Q: How can a small protein grip a surface that mixes a strand's hydrogen-bonding backbone, nonpolar patches and acidic side chains? That is the problem posed by this Actinomycetota transcriptional regulator, probably of the Lrp/AsnC family.

The target, possibly a single domain: MQRLIETEVMQIVAVTDPIQLGFARQALIGIRATGDTTKLAQQLAAIPAIDYVVLTAGTFDVIAELVCKDDGDLLDLLNLEIRALPGVLSTETLVYLKLVKQQYNWGVK

The starting minibinder: GPGVVGVFIDFEDENDPHYDIIRAFTLSLIRQVRRRFRGEDIKITANVKKLKSGEYEIVIRVFRIQ

Backbone model:
Amino acid sequence: MQRLIETEVMQIVAVTDPIQLGFARQALIGIRATGDTTKLAQQLAAIPAIDYVVLTAGTFDVIAELVCKDDGDLLDLLNLEIRALPGVLSTETLVYLKLVKQQYNWGVK
Amino acid sequence: GPGVVGVFIDFEDENDPHYDIIRAFTLSLIRQVRRRFRGEDIKITANVKKLKSGEYEIVIRVFRIQ
């Protein structure tokens, strides 16, 4: 039987001003894929910046929603984390410009 | 190789009007950490605290799992 041990190896302290950072970017990513889309969806769900992953039937096989801090961050997420996953054939990105309405009470009684 | 086995982010107030941008910034820092530790089993924690100045302090701790 093997015991797991956690050893702290790094600490990073950052102090930041949200006014200097501006507004977060959100985007919906439509993914066309080959192979096992359930496995792809599980891999996407493990990415911390991805808040939602949905298997779909239609133009896309998987839809994912992400958050990022700027255009460079979005590019990194797309190239290094999403498009690098096995089976991804193409991605289409819909960057959110303005949230007009958001309602979360549809699943709350 | 092995990868991140856990990411845990603790925000003081998720209703903060700056929550979205500070969360995005924190996730960007965590992404850089994951790349630096690629191939290792790690746990990452992040604690986010609003300072009196209006700035945010983000403390990221990285733990090796063995």

A: All structures and binding effects here are computed predictions, with no experiments behind them. The binder's third strand pairs with target residues I5 to T16, while its helix lies across target P18, P48 and K69. Residues are the binder's unless marked as the target's.

Q: Taking that design as the baseline, what does I21→E/R35→E do?

A: It is predicted to be severely damaging, leaving no reliable binding arrangement. On the helix, I21 nestles against target L21 and F23, and R35 pairs with target D76. Glutamates plausibly bring charge into the nonpolar patch and repel the acid.

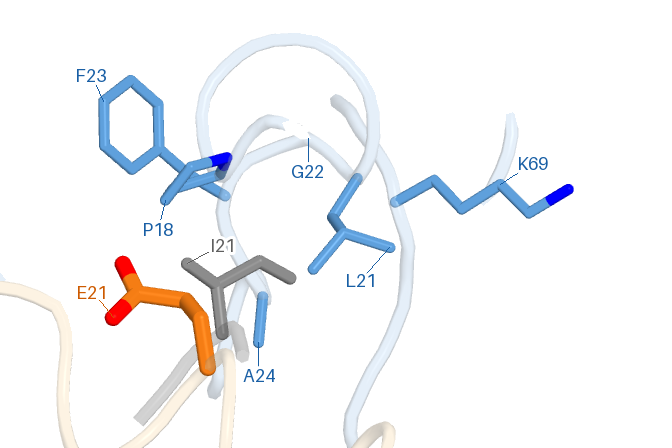
I21→E near target L21, F23 and K69, with the old side chain gray, the new orange and target residues blue. Here and below, any dashes link polar atoms that lie close in one sampled model; the description keeps to bonds found in a majority of the models.

Q: And R34→H/R36→I/G54→W/V62→Q?

A: Heavy damage is predicted, and the binder's placement becomes uncertain. R34 forms a salt bridge with target E81, and strand residue V62 rests against target V9 and M10, whereas R36 and G54 only graze the target. Lost charge or added strand polarity could be responsible.

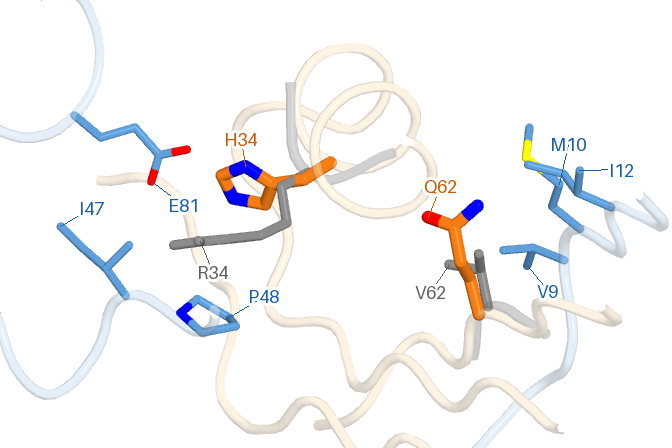
V62→Q/R34→H, overlaid on the earlier pose, near target V9, M10 and E81.

Q: What about R23→K/R31→H/R61→V/Q66→L?

A: This too is predicted to be very damaging, with no dependable complex. In the baseline, R23 pairs with target D51, R31 bridges target D73 and E81, and R61 and Q66 line the target strand. Short, mostly neutral histidine probably cannot replace R31, though that mutation is not isolated.

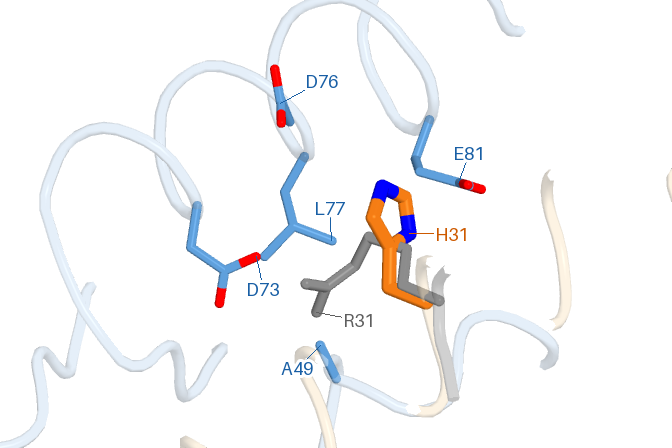
R31→H near target D73, L77 and E81.

Q: How does I65→N/Q66→D fare?

A: It is predicted to be tolerated, and the baseline stays. N65 loosens the contact with target L4 and E6, while D66 keeps the backbone hydrogen bond to target I5 and also bonds to target T7. These changes at the strand's tip may offset each other.

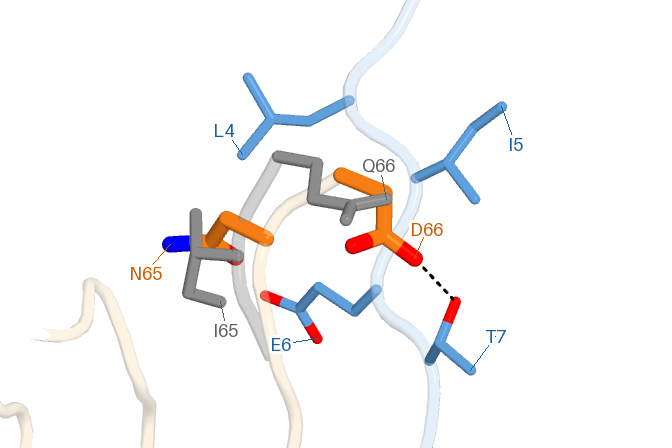
I65→N/Q66→D beside target L4 through T7.

Q: And F25→M/I58→Q?

A: Also tolerated in the predictions, and not retained. On the helix, M25 keeps touching target L21 and K69 but loses target T16. Q58 preserves strand pairing with target A14 and hydrogen-bonds to that same T16, perhaps compensating.

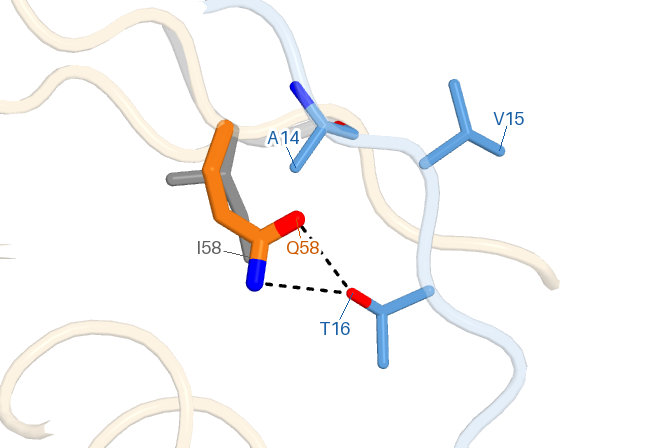
I58→Q beside target A14, V15 and T16.

Q: What comes of V7→Y/F25→Y/Q32→E/K52→P?

A: This step is predicted to be advantageous and becomes the baseline. Y7, on the first strand, adds a hydrogen bond to the backbone of target P48, and I30 and R34 now meet that proline too. R35 gains a salt bridge to target E81. Y25 keeps phenylalanine's contacts, and E32 and P52 have no lasting partners. Better enclosure of the proline may explain the gain, but no single mutation can be credited.

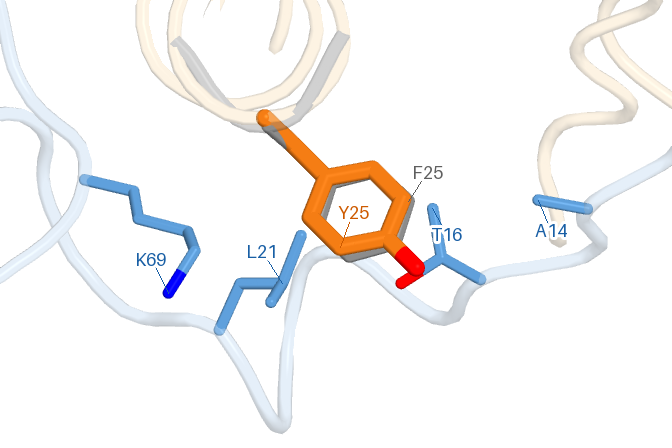
F25→Y among target T16, L21 and K69.

Q: From there, L27→F/I30→K/E55→D/Y56→N?

A: The prediction is severely damaging, with no convincing fit. L27 and I30 touch target P48, while E55 and Y56 cover target V15 through P18. Crowding one proline with bulk and charge, and stripping an aromatic ring from the other, could both hurt.

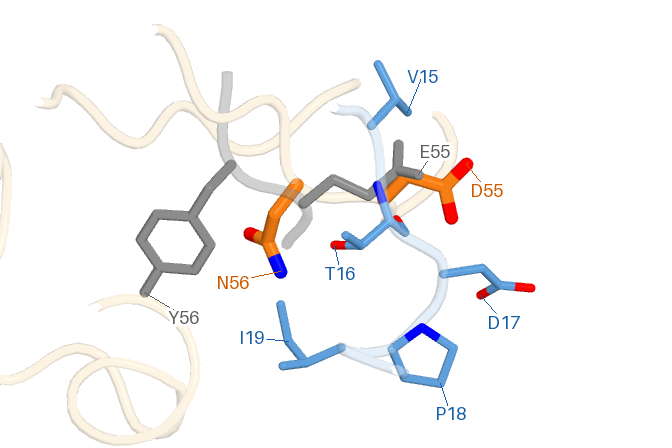
E55→D/Y56→N along target V15 through I19.

Q: What about R31→T/R34→K?

A: It is predicted to be strongly damaging. T31 stays beside target P48 but loses arginine's reach to target D73, L77 and E81. K34 finds target D51 and the backbone of target P48, apparently without making up the loss. I21 also slips off target F23 and A24.

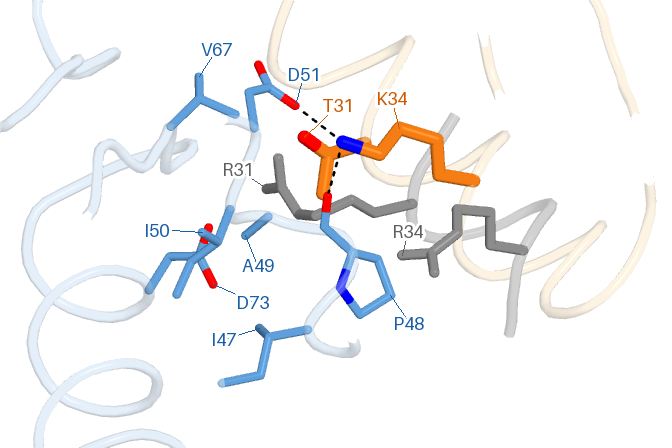
R31→T/R34→K near target P48, D51 and D73.

Q: And I22→L/R31→K/F37→L/Q66→K?

A: Again the predicted effect is very damaging. K31 pairs with target D73 and D76 but gives up target P48, L77 and E81. The leucines only brush target P18 and M10, while K66 keeps its backbone bond. Charge pairing seems a poor substitute for close packing.

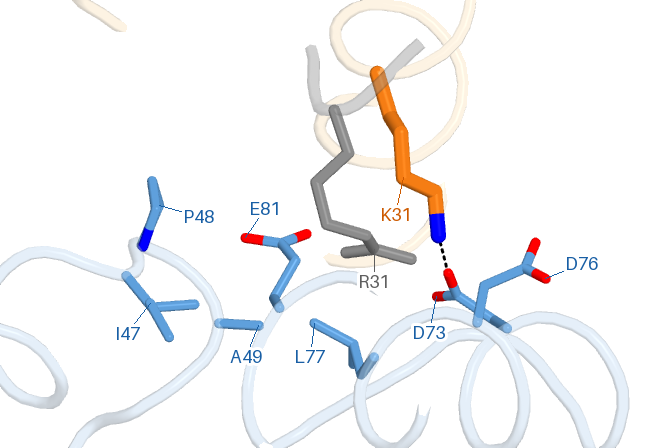
R31→K near target P48, D73 and D76.

Q: What does H18→Y/Q66→H do?

A: It is predicted to be damaging. Y18 still meets target P18, H66 adds packing against target I5, and I65 loses target E6. These small shifts do not clearly explain the result.

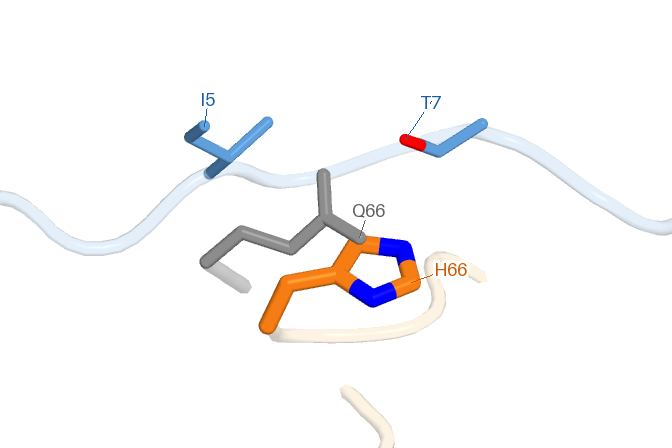
Q66→H beside target I5 and T7.

Q: How about R31→V/I60→Y?

A: Severe damage is expected, and no trustworthy complex emerges. Valine cannot reproduce R31's salt bridge to target D73. I60 pairs through its backbone with target I12, and a bulky tyrosine might disturb that pairing.

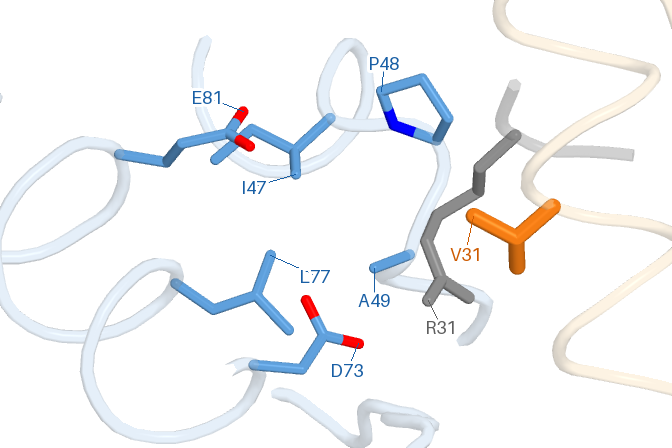
R31→V near target P48, D73 and L77.

Q: And D20→R/I21→L/R23→K/E55→Q?

A: This step is predicted to be highly damaging. R20 and K23 both pair with target D51, but L21 loses target K69, Q55 loses target T16, and I22 and I30 leave target P18 and P48, respectively. The added salt bridging apparently cannot repay a poorer fit.

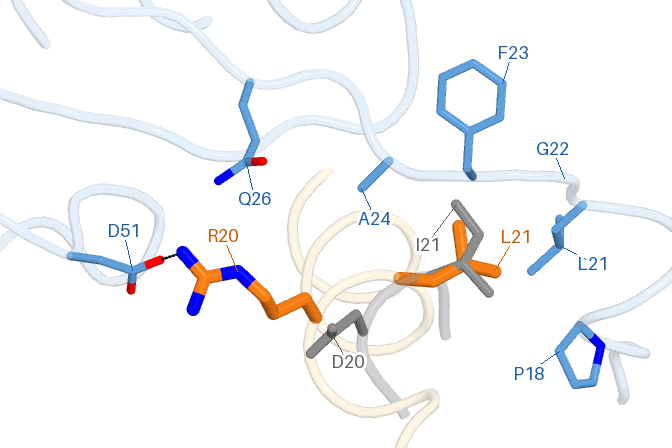
D20→R/I21→L near target L21, F23 and D51.

Q: What happens with D10→E/D20→P?

A: The pair is predicted to be advantageous and is carried forward. E10 makes no lasting contact, and P20, like the aspartate, only skims target A24. R31 gains a hydrogen bond to the backbone of target P48, while I65 loses target E6. Proline near the helix's start may steady its position, but the contacts do not establish this.

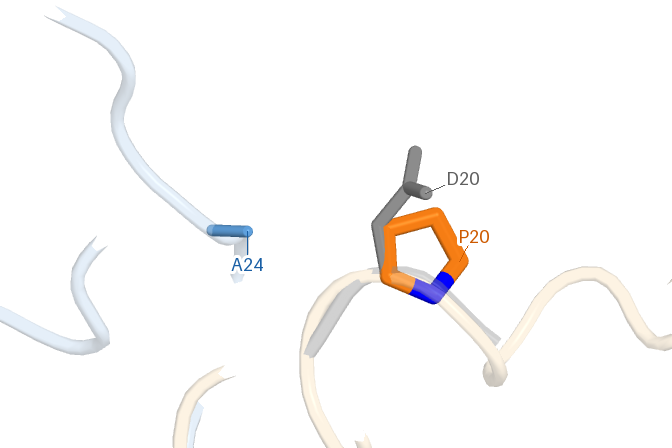
D20→P beside target A24.

Q: On that baseline, Y7→L/F63→L?

A: The predictions rate it damaging. L7 still touches target P48, but I30 and R31 lose that proline, and L63 no longer reaches target E8. The broader aromatic rings may support these surfaces better.

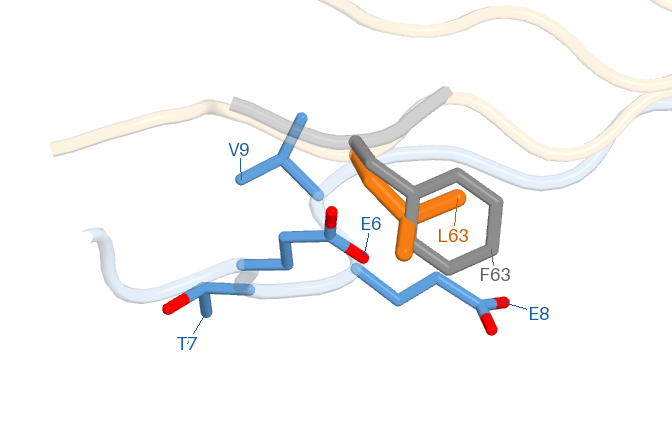
F63→L along target E6 through V9.

Q: And R31→K/G54→A?

A: It is predicted to be strongly damaging. K31 retains only the salt bridge to target D73, and R35 loses target E81. Position 54 hardly meets target P18 either way. That points toward arginine's broad, hydrogen-bonding guanidinium group, although replacing glycine could also strain the backbone.

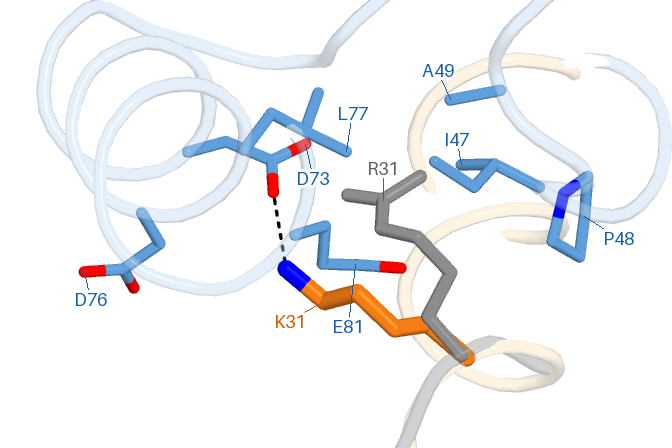
R31→K near target P48, D73 and E81.

Q: What about Y7→M/R34→S?

A: A very damaging effect is predicted. M7 keeps touching target P48, but little S34 reaches neither that proline nor target E81, R34's salt-bridge partner in this baseline. I30 and R31 also leave the proline, suggesting these contacts depend on one another.

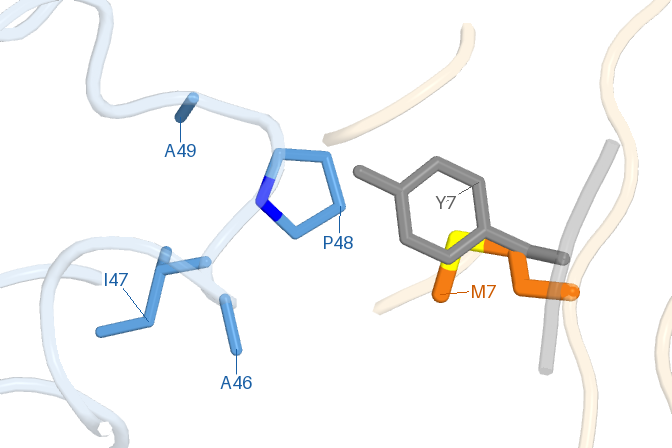
Y7→M beside target A46 through A49.

Q: How does L27→I/R34→L fare?

A: It is predicted to be damaging. I27 preserves contact with target P48 and A49. L34 touches the proline but cannot form a salt bridge with target E81. R31 takes up that bridge while losing its hydrogen bond to target P48, and I30 loses contact there, which may account for the cost.

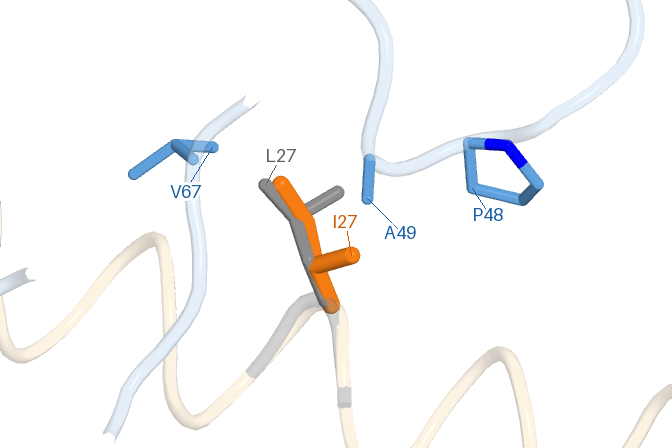
L27→I near target P48, A49 and V67.

Q: And G1→S/T45→I?

A: This step is predicted to be advantageous and becomes the baseline. Neither position steadily touches the target, before or after. Elsewhere, R61 gains a salt bridge to target E8, and I65 regains target E6. Isoleucine might stabilize the binder's second strand, but any such effect is indirect and uncertain.

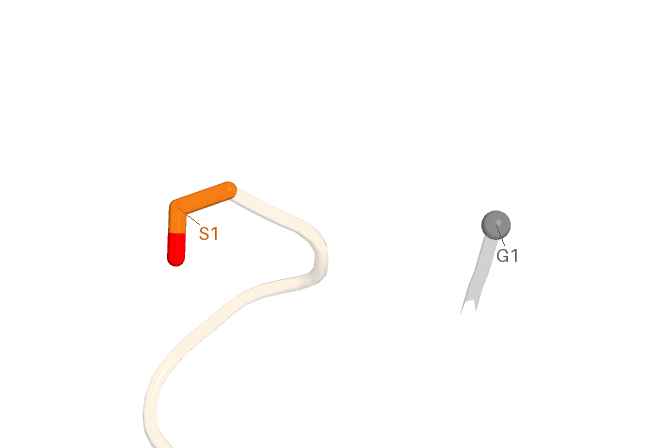
G1→S, with the old binder overlaid on the new pose and no target residue close enough to draw.

Q: Which design is best overall?

A: The one combining G1→S/V7→Y/D10→E/D20→P/F25→Y/Q32→E/T45→I/K52→P. It is predicted to be far better than the start, with a confidently modelled interface.

Its sequence: SPGVVGYFIEFEDENDPHYPIIRAYTLSLIREVRRRFRGEDIKIIANVKKLPSGEYEIVIRVFRIQ

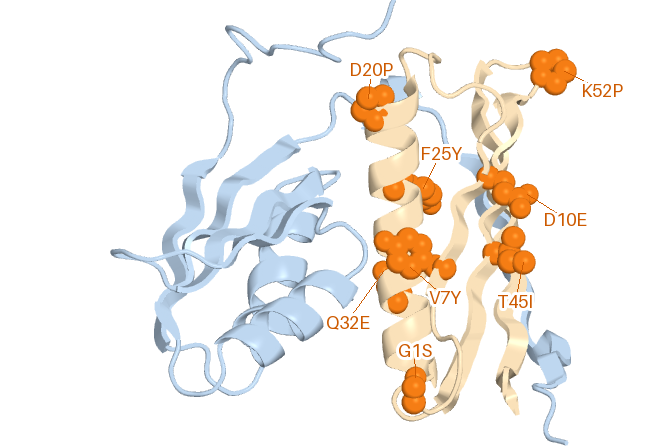
The final complex, with the target pale blue, the binder pale orange and mutated side chains as orange spheres.

Q: So what does this target want from a binder?

A: The predictions favor a strand at positions 56 to 66 paired with the target's backbone, with aromatic Y56 and F63 and nonpolar I60 and V62. They also favor hydrophobic I21 against target L21 and F23, F37 against target V9 and M10, and Y7, L27 and I30 around target P48. Arginines at 23, 31, 34 and 35 suit the nearby acids and backbone oxygens. R31 stands out, since every step replacing it is predicted to be severely damaging, even with lysine.

Positions 25, 58 and 65 appear more forgiving. The changes to avoid are putting charge into the helix's nonpolar contacts, shortening its arginines and trading close packing for extra salt bridges. Because mutations always come in groups here, each single-position preference remains an inference.